Mutating an antibody Fv against glutaredoxin

The target is glutaredoxin from Marinococcus luteus: MVTLYTIDGCQDCWHWREMLEKNHISFREKNLFTDKQAVNDLLASIGEVKAPVLLCRKKQIPLSSVLASHC

The starting Fv, numbered sequentially along each chain: VH: EVQLVESGGGLVQPGGSLRLSCAASGFTFSDYFYHWVRQAPGKGLEWVASIKHDGSATSYADSVKGRFTISADTSKNTAYLQMNSLRAEDTAVYYCARAVLRIEPGEGNTLTPHIDYWGQGTLVTVSS VL: DIQMTQSPSSLSASVGDRVTITCRASQSIGNLLAWYQQKPGKAPKLLIYSAGTLQSGVPSRFSGSRSGTDFTLTISSLQPEDFATYYCQQNSLLVGTFGQGTKVEIK

In silico complex, binder last:
């Protein structure tokens, strides 16, 4: 299961969500403004808090790899 | 001028209730998250609760869960802390603080939140 | 959960001394750490955010640095107005864990 990390008002976040949906990729979304564990997930995985980010098994993965079903 | 003004503190018996207010002025209320941080006499700073300006996200320290409720009213530029079932260990100065969030232009959308302004605090004393 | 371990709990120093205070995070927090100064009876005041960025209006004798999960506040030449208690804090929009504080006293 891939998790997409987003914030409100983020155009890149919207584009990434749209690409995942159009390609029928199953994903969970966590909003960094409303979910305190989402912030902790990113700090533990990549050492900073930013959006958009995709994690697979607690590791950052590029959108292109997710669209190629490499998670 | 940026202002955060806490009010509503006072003396209350154990088991009682108080409502603290944090009135904001001199800035756009909806650009920030709000925190309550308390300090018992002679002790360090303890985070209590946080809220997104529109009420869509809240969080609480374990020591206050189920007893305290944080809320915000954007039409009044005010955050609140409802404190119920008060205990002696809740005695502290309660500070309101805002946490700025800016998404910096450049590579990625990196978030660098920090508290940049504190109110003066309001004293809550829980004693029989 | 993230714990912030601050040391020392107190120190004595003279005007003009170089003072160093440390804070260790129990796991990676990136640069999401701030330093505050608090004088008796007053609210805390932001000194440094993002581990090393000096807040506007704060004297340049204050600086912050990071090495992994270890963070340092340095006062290059202590002034009389710098005798205070200092706190580190892991910054989060929904949680803000503080260190225990370091009291800086006149020797």
């Amino acid at each position: 299961m891939v998790t997409l990390y987003t914030i409100d008002g983020c155009q890149d976040c919207w584009h990434w969500r749209e690409m995942l949906e159009k390609n029928h990729i199953s994903f969970r979304e966590k909003n960094l403004f409303t979910d305190k564990q989402a912030v902790n997930d990113l700090l533990a995985s990549i050492g900073e808090v930013k959006a958009p980010v995709l994690l697979c098994r607690k590791k950052q993965i590029p959108l292109s790899s997710v669209l190629a079903s490499h998670c | 001028e940026v202002q955060l003004v806490e009010s509503g503190g006072g003396l209350v018996q154990p088991g009682g209730s108080l409502r603290l207010s944090c009135a904001a002025s001199g800035f756009t209320f909806s650009d920030y998250f709000y925190h309550w941080v308390r300090q018992a006499p002679g002790k360090g700073l303890e985070w209590v609760a946080s809220i997104k300006h529109d009420g869509s996200a809240t969080s609480y320290a374990d020591s206050v869960k189920g007893r305290f409720t944080i809320s915000a009213d954007t039409s009044k530029n005010t955050a609140y802390l409802q404190m119920n079932s008060l205990r002696a260990e809740d005695t502290a100065v309660y500070y309101c603080a805002r946490a700025v969030l800016r998404i910096e232009p450049g590579e990625g959308n990196t978030l660098t939140p920090h508290i940049d302004y504190w109110g003066q605090g309001t004293l809550v004393t829980v004693s029989s | 959960d993230i714990q912030m371990t601050q040391s020392p709990s107190s120190l004595s120093a003279s005007v003009g001394d170089r003072v160093t205070i440390t804070c260790r995070a129990s796991q990676s927090i990136g640069n999401l750490l701030a330093w505050y100064q608090q004088k008796p009876g007053k609210a805390p005041k932001l000194l440094i955010y993002s581990a090393g960025t000096l807040q506007s209006g704060v004297p340049s004798r204050f600086s912050g640095s990071r090495s992994g999960t270890d963070f340092t506040l340095t006062i290059s030449s202590l002034q009389p107005e710098d005798f205070a208690t200092y706190y580190c804090q892991q910054n989060s929009l929904l949680v803000g864990t503080f260190g225990q504080g370091t009291k800086v006293e006149i020797k």

Nothing here was measured at the bench: all structures and effects on binding are a model's predictions.

1. Problem: VL Leu94, in CDR-L3, lies against target Thr34 and Lys36. What follows from mutating Leu94 to Pro? Solution: The variant ranks far lower and is dropped. The model cannot place it reliably on the target. Proline restricts the backbone and has less reach than leucine, so it may distort the loop or weaken those contacts.

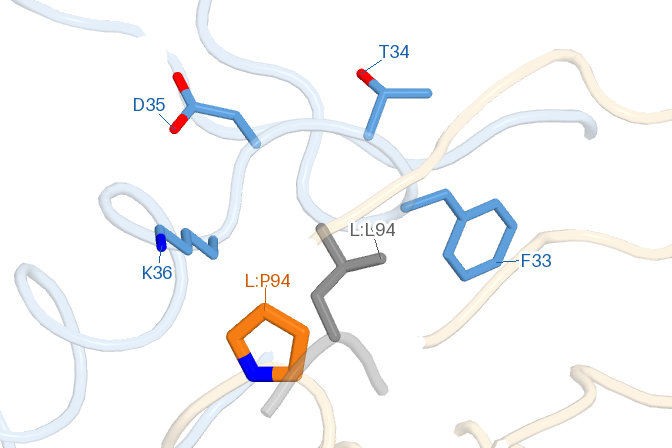
VL Leu94 to Pro, overlaid on the parent's pose near target Thr34 and Lys36, with the old side chain gray, the new one orange and target residues blue. Throughout, dashed lines are the polar contacts of just the one model drawn; the discussion ignores those that don't recur across predictions.

2. Problem: VH Leu111, in CDR-H3, touches target Ile7, Leu32, Val49 and Lys50, and forms a backbone hydrogen bond with Val49. How does Leu111 to Phe compare? Solution: Predicted affinity falls, and leucine stays. Phenylalanine keeps the hydrogen bond but trades target Leu32 for Ala51. A flat, rigid ring probably fits this mostly nonpolar patch less well.

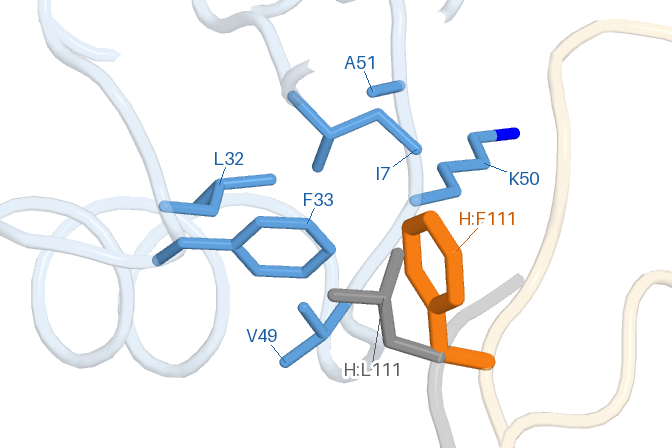
VH Leu111 to Phe, with target Ile7, Leu32, Val49, Lys50 and Ala51.

3. Problem: VH Phe33 rests on the target's own Phe33, while VH Asn109 hydrogen-bonds to the backbone of target Ala51 through both its backbone and its side chain. What happens with Phe33 to Trp and Asn109 to Leu together? Solution: The modelled interface improves, and this variant becomes the parent sequence. Trp33 still meets target Phe33, and Leu109 keeps the backbone bond while adding contact with target Cys10. The side-chain bond is lost, as are the VH Lys52 salt bridge to target Asp8 and the VH Ala57 contact with target Thr34. Extra nonpolar surface may outweigh these losses, but neither mutation can be credited alone.

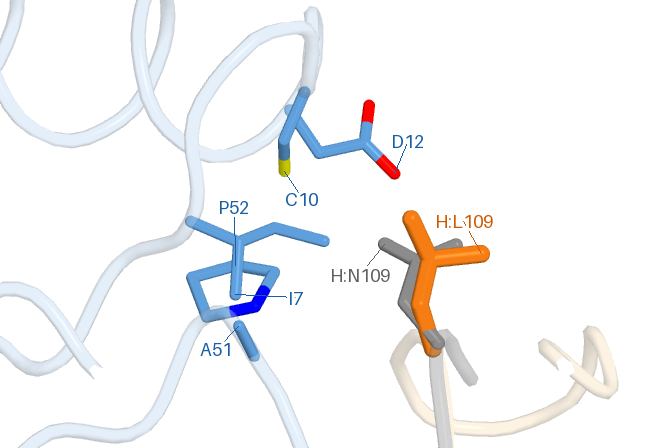
VH Asn109 to Leu, with target Ile7, Cys10, Asp12, Ala51 and Pro52.

4. Problem: VH Leu111 now contacts target Ile7, Phe33 and Val49. What does Leu111 to Ile do? Solution: The variant is inferior by the score and is set aside. Isoleucine holds Ile7, Val49 and the backbone bond, but loses target Phe33. Since the two side chains are isomers, shape seems to matter here as well as hydrophobicity.

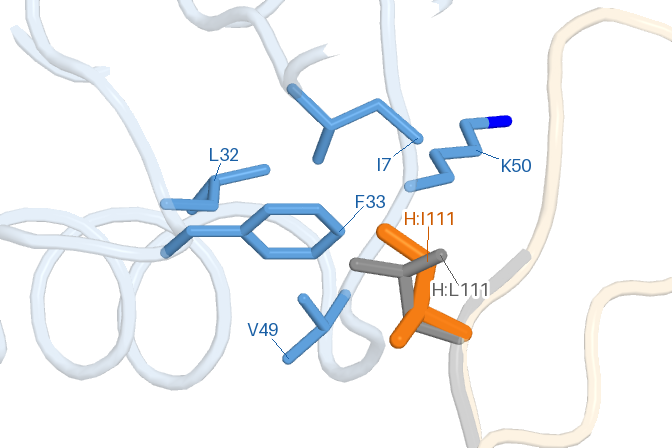
VH Leu111 to Ile, with target Ile7, Leu32, Phe33, Val49 and Lys50.

5. Problem: VH Ile103 grazes target Ile7, and VL Leu93 sits against target Phe33. How does the pair VH Ile103 to Leu and VL Leu93 to Ile fare? Solution: It ranks lower, so neither mutation is kept. Leu103 settles against Ile7, and Ile93 adds target Leu32. Elsewhere, VH Leu111 gains target Lys50 and VL Leu32 gains target Val49, but VH Leu109 loses Cys10 and Leu111 loses Ile7. The new contacts may come at the expense of more useful ones, though the blame cannot be divided.

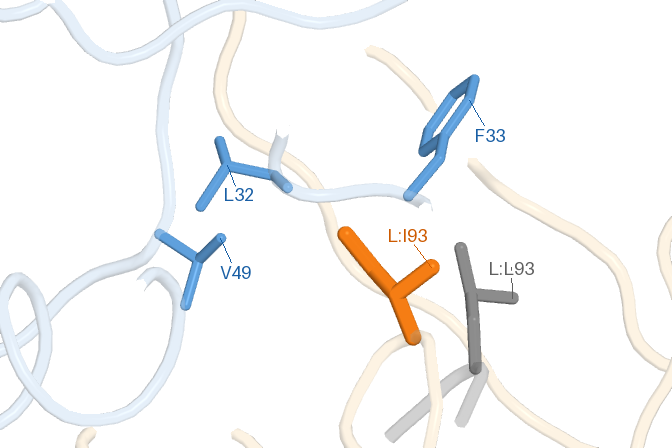
VL Leu93 to Ile, with target Leu32, Phe33 and Val49.

6. Problem: VH Leu109 touches target Cys10 and bonds to the Ala51 backbone. What is the effect of Leu109 to Glu? Solution: Predicted affinity falls sharply, and the mutation is discarded. The backbone bond survives, but the Cys10 contact goes and the carboxylate lies near target Asp12. Repulsion and lost packing probably outweigh new hydrogen bonds from VH Glu107 to target Lys50 and from VH Thr110 to target Glu48.

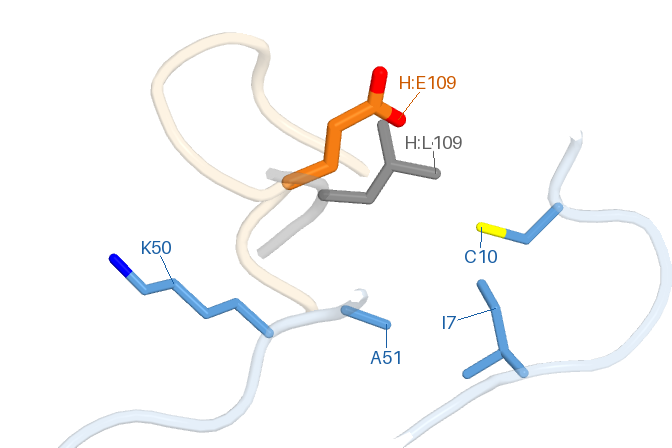
VH Leu109 to Glu, with target Ile7, Cys10, Lys50 and Ala51.

7. Problem: VH Ser59, in CDR-H2, has no lasting contact with the target. What comes of Ser59 to Tyr? Solution: The variant is far inferior by the score, and serine remains. Yet tyrosine hydrogen-bonds to the backbone of target Thr34 and Asp35 and leans on Thr34 and Lys36, while VL Asp1 gains a salt bridge to Lys36. These contacts do not explain the result, a reminder that adding them is no guarantee.

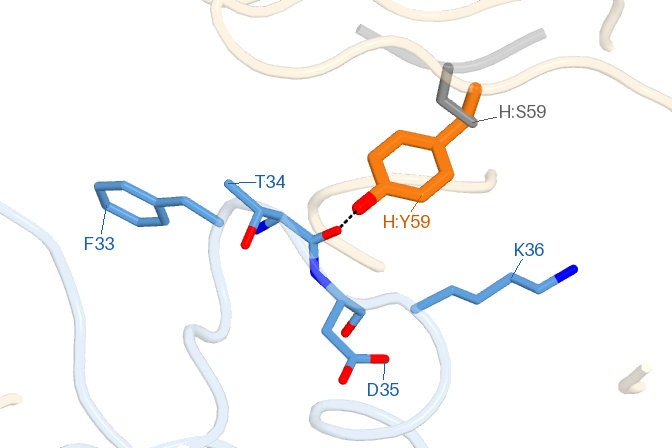
VH Ser59 to Tyr, with target Phe33, Thr34, Asp35 and Lys36.

8. Problem: Return to VH Leu109, beside target Cys10 and Ala51. How does Leu109 to Tyr perform? Solution: The modelled interface deteriorates, and the parent sequence stands. Tyrosine preserves both the Cys10 contact and the backbone bond, so no lost contact accounts for it. With glutamate also disfavored, the site may prefer a medium-sized, uncharged side chain.

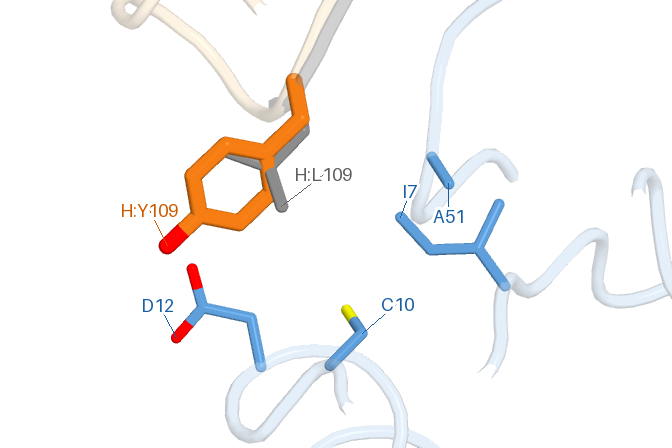
VH Leu109 to Tyr, with target Ile7, Cys10, Asp12 and Ala51.

9. Problem: VL Ile29, in CDR-L1, only brushes target Leu43. What does Ile29 to Phe bring? Solution: It is predicted to be very harmful and is not retained. No dependable binding arrangement emerges. This position commonly points inward to support the loop, so a bulky ring might disturb the antibody itself.

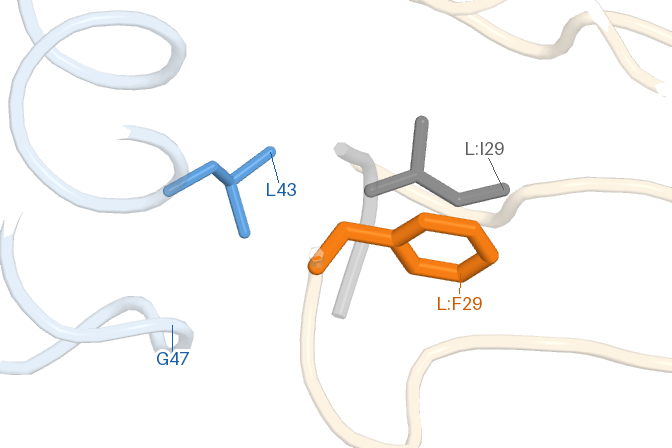
VL Ile29 to Phe, with target Leu43 and Gly47.

10. Problem: VH Thr110 makes glancing contact with target Glu48, Val49 and Lys50. What if we mutate Thr110 to Ser? Solution: The variant ranks much lower, and threonine stays. Serine makes the same light contacts, so they offer no explanation. Threonine's branching may steady the backbone between VH Leu109 and Leu111, both of which hydrogen-bond to the target.

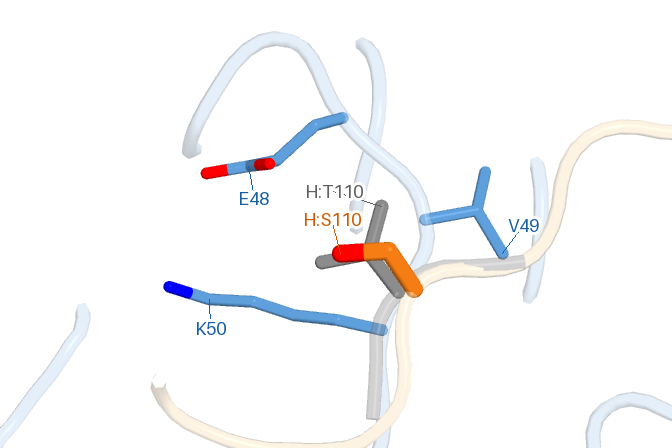
VH Thr110 to Ser, with target Glu48, Val49 and Lys50.

11. Problem: VL Leu32 presses against Leu43 in a target helix. How does VL Leu32 to Phe turn out? Solution: Predicted affinity falls steeply, and the variant is abandoned. Its position on the target is left uncertain. The ring may be too large for the space beside the helix.

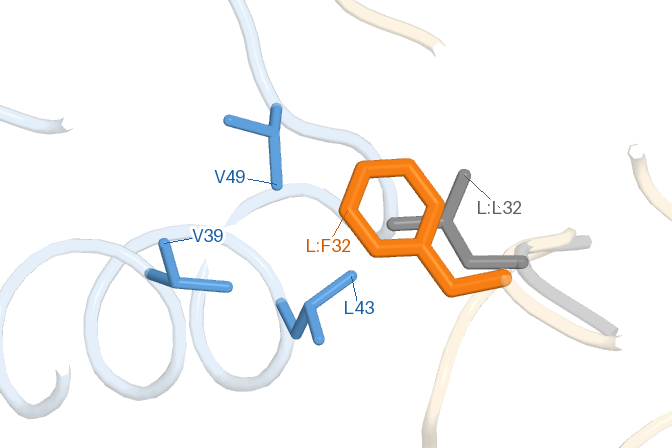
VL Leu32 to Phe, with target Val39, Leu43 and Val49.

12. Problem: VH Trp33 covers target Phe33. What results from Trp33 to Ala? Solution: The variant is greatly inferior by the score, so tryptophan is kept. The model finds no convincing complex. A methyl group presumably cannot replace the broad aromatic surface that either phenylalanine or tryptophan offers here.

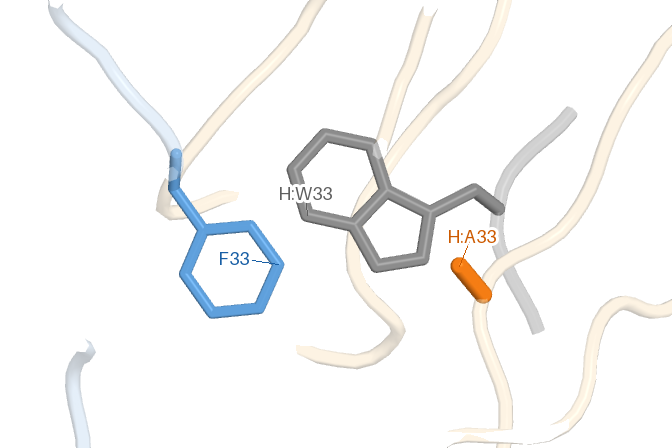
VH Trp33 to Ala, with target Phe33.

13. Problem: VH Asp31, in CDR-H1, makes no consistent target contact. What does Asp31 to Ser do? Solution: Predicted affinity rises, and the mutation joins the parent sequence. Serine does not engage the target either, so any benefit appears indirect, perhaps from removing a negative charge.

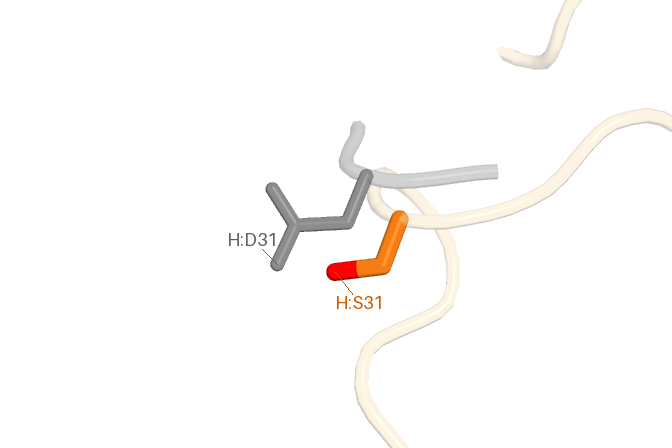
VH Asp31 to Ser, with no target residue near enough to draw.

14. Problem: In this parent sequence, VH Leu111 touches target Ile7 and Val49 and keeps its backbone bond to Val49. How does Leu111 to Ile fare in this background? Solution: The modelled interface deteriorates severely, and leucine stays again. This time isoleucine keeps all the same partners, so losing target Phe33 cannot be the general explanation. Branching next to the backbone may simply suit this position poorly.

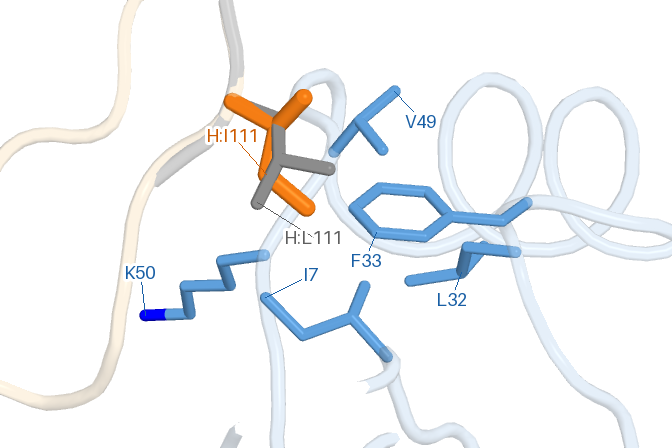
VH Leu111 to Ile, with target Ile7, Leu32, Phe33, Val49 and Lys50.

15. Problem: VL Asn91, in CDR-L3, has no regular partner on the target. What follows from Asn91 to Gln? Solution: The variant ranks higher and becomes the parent sequence. Glutamine has no regular partner either, but VL Asp1 gains a salt bridge to target Lys36 and VL Leu32 loses target Leu43. The longer side chain may shift how VL sits. That bridge also appeared with VH Ser59 to Tyr, so it does not ensure a gain.

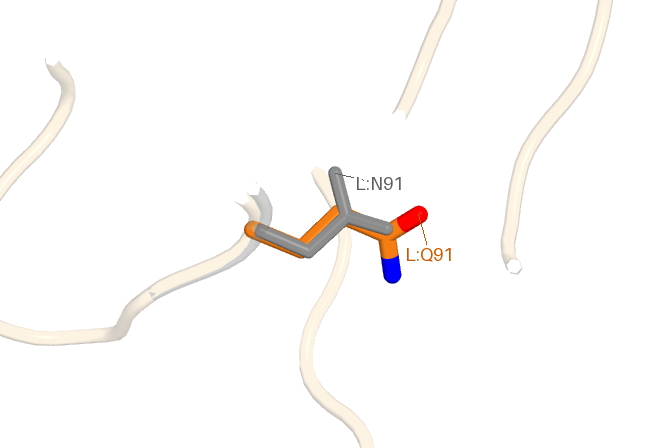
VL Asn91 to Gln, with no target residue in drawing range.

16. Problem: VH Glu104, in CDR-H3, forms no stable target contact. What is the effect of Glu104 to Thr? Solution: The mutation is predicted to be helpful and is carried forward. Threonine also lacks steady contacts, leaving the cause unclear. Reduced negative charge or altered loop flexibility could contribute.

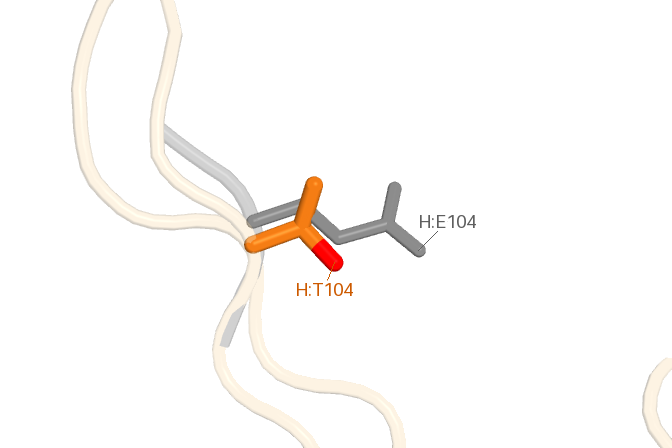
VH Glu104 to Thr, with no target residue close enough to show.

The best design carries VH Asp31 to Ser, Phe33 to Trp, Glu104 to Thr and Asn109 to Leu, plus VL Asn91 to Gln. It ranks far higher than the start, and its interface is predicted with confidence.

Its sequence is: VH: EVQLVESGGGLVQPGGSLRLSCAASGFTFSSYWYHWVRQAPGKGLEWVASIKHDGSATSYADSVKGRFTISADTSKNTAYLQMNSLRAEDTAVYYCARAVLRITPGEGLTLTPHIDYWGQGTLVTVSS VL: DIQMTQSPSSLSASVGDRVTITCRASQSIGNLLAWYQQKPGKAPKLLIYSAGTLQSGVPSRFSGSRSGTDFTLTISSLQPEDFATYYCQQQSLLVGTFGQGTKVEIK

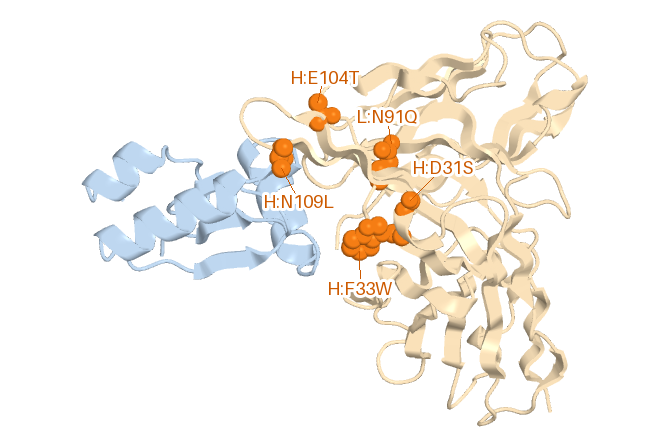
The final complex, with the target pale blue, the binder pale orange and side chains that differ from the start as orange spheres.

What does this target want from a binder? The predictions favor a nonpolar cluster around target Phe33, formed by an aromatic at VH 33 with VH Leu101, Leu111 and, probably through its hydrocarbon stem, Lys52. They favor leucine at VH 109 and 111, covering target Cys10, Ile7 and Val49 while the backbone hydrogen-bonds to Ala51 and Val49, with threonine between them.

In the final model, VL Leu94 lies along target Thr34 to Lys36, and VL Val95 and the acidic Asp1 also meet Lys36. VL Ile2, Gln27 and Gln90 engage target Asn40, and VL Ser28 bonds to the Leu43 backbone, though none of these four was varied. Away from direct contact, the predictions favor small neutral residues over acids at VH 31 and 104, and glutamine at VL 91.

They disfavor an acid at VH 109 near target Asp12, alanine at VH 33, serine at VH 110, isoleucine at VH 111 and proline at VL 94. They also disfavor the aromatic rings tried at VH 59, 109 and 111 and at VL 29 and 32, even where those rings keep or add contacts.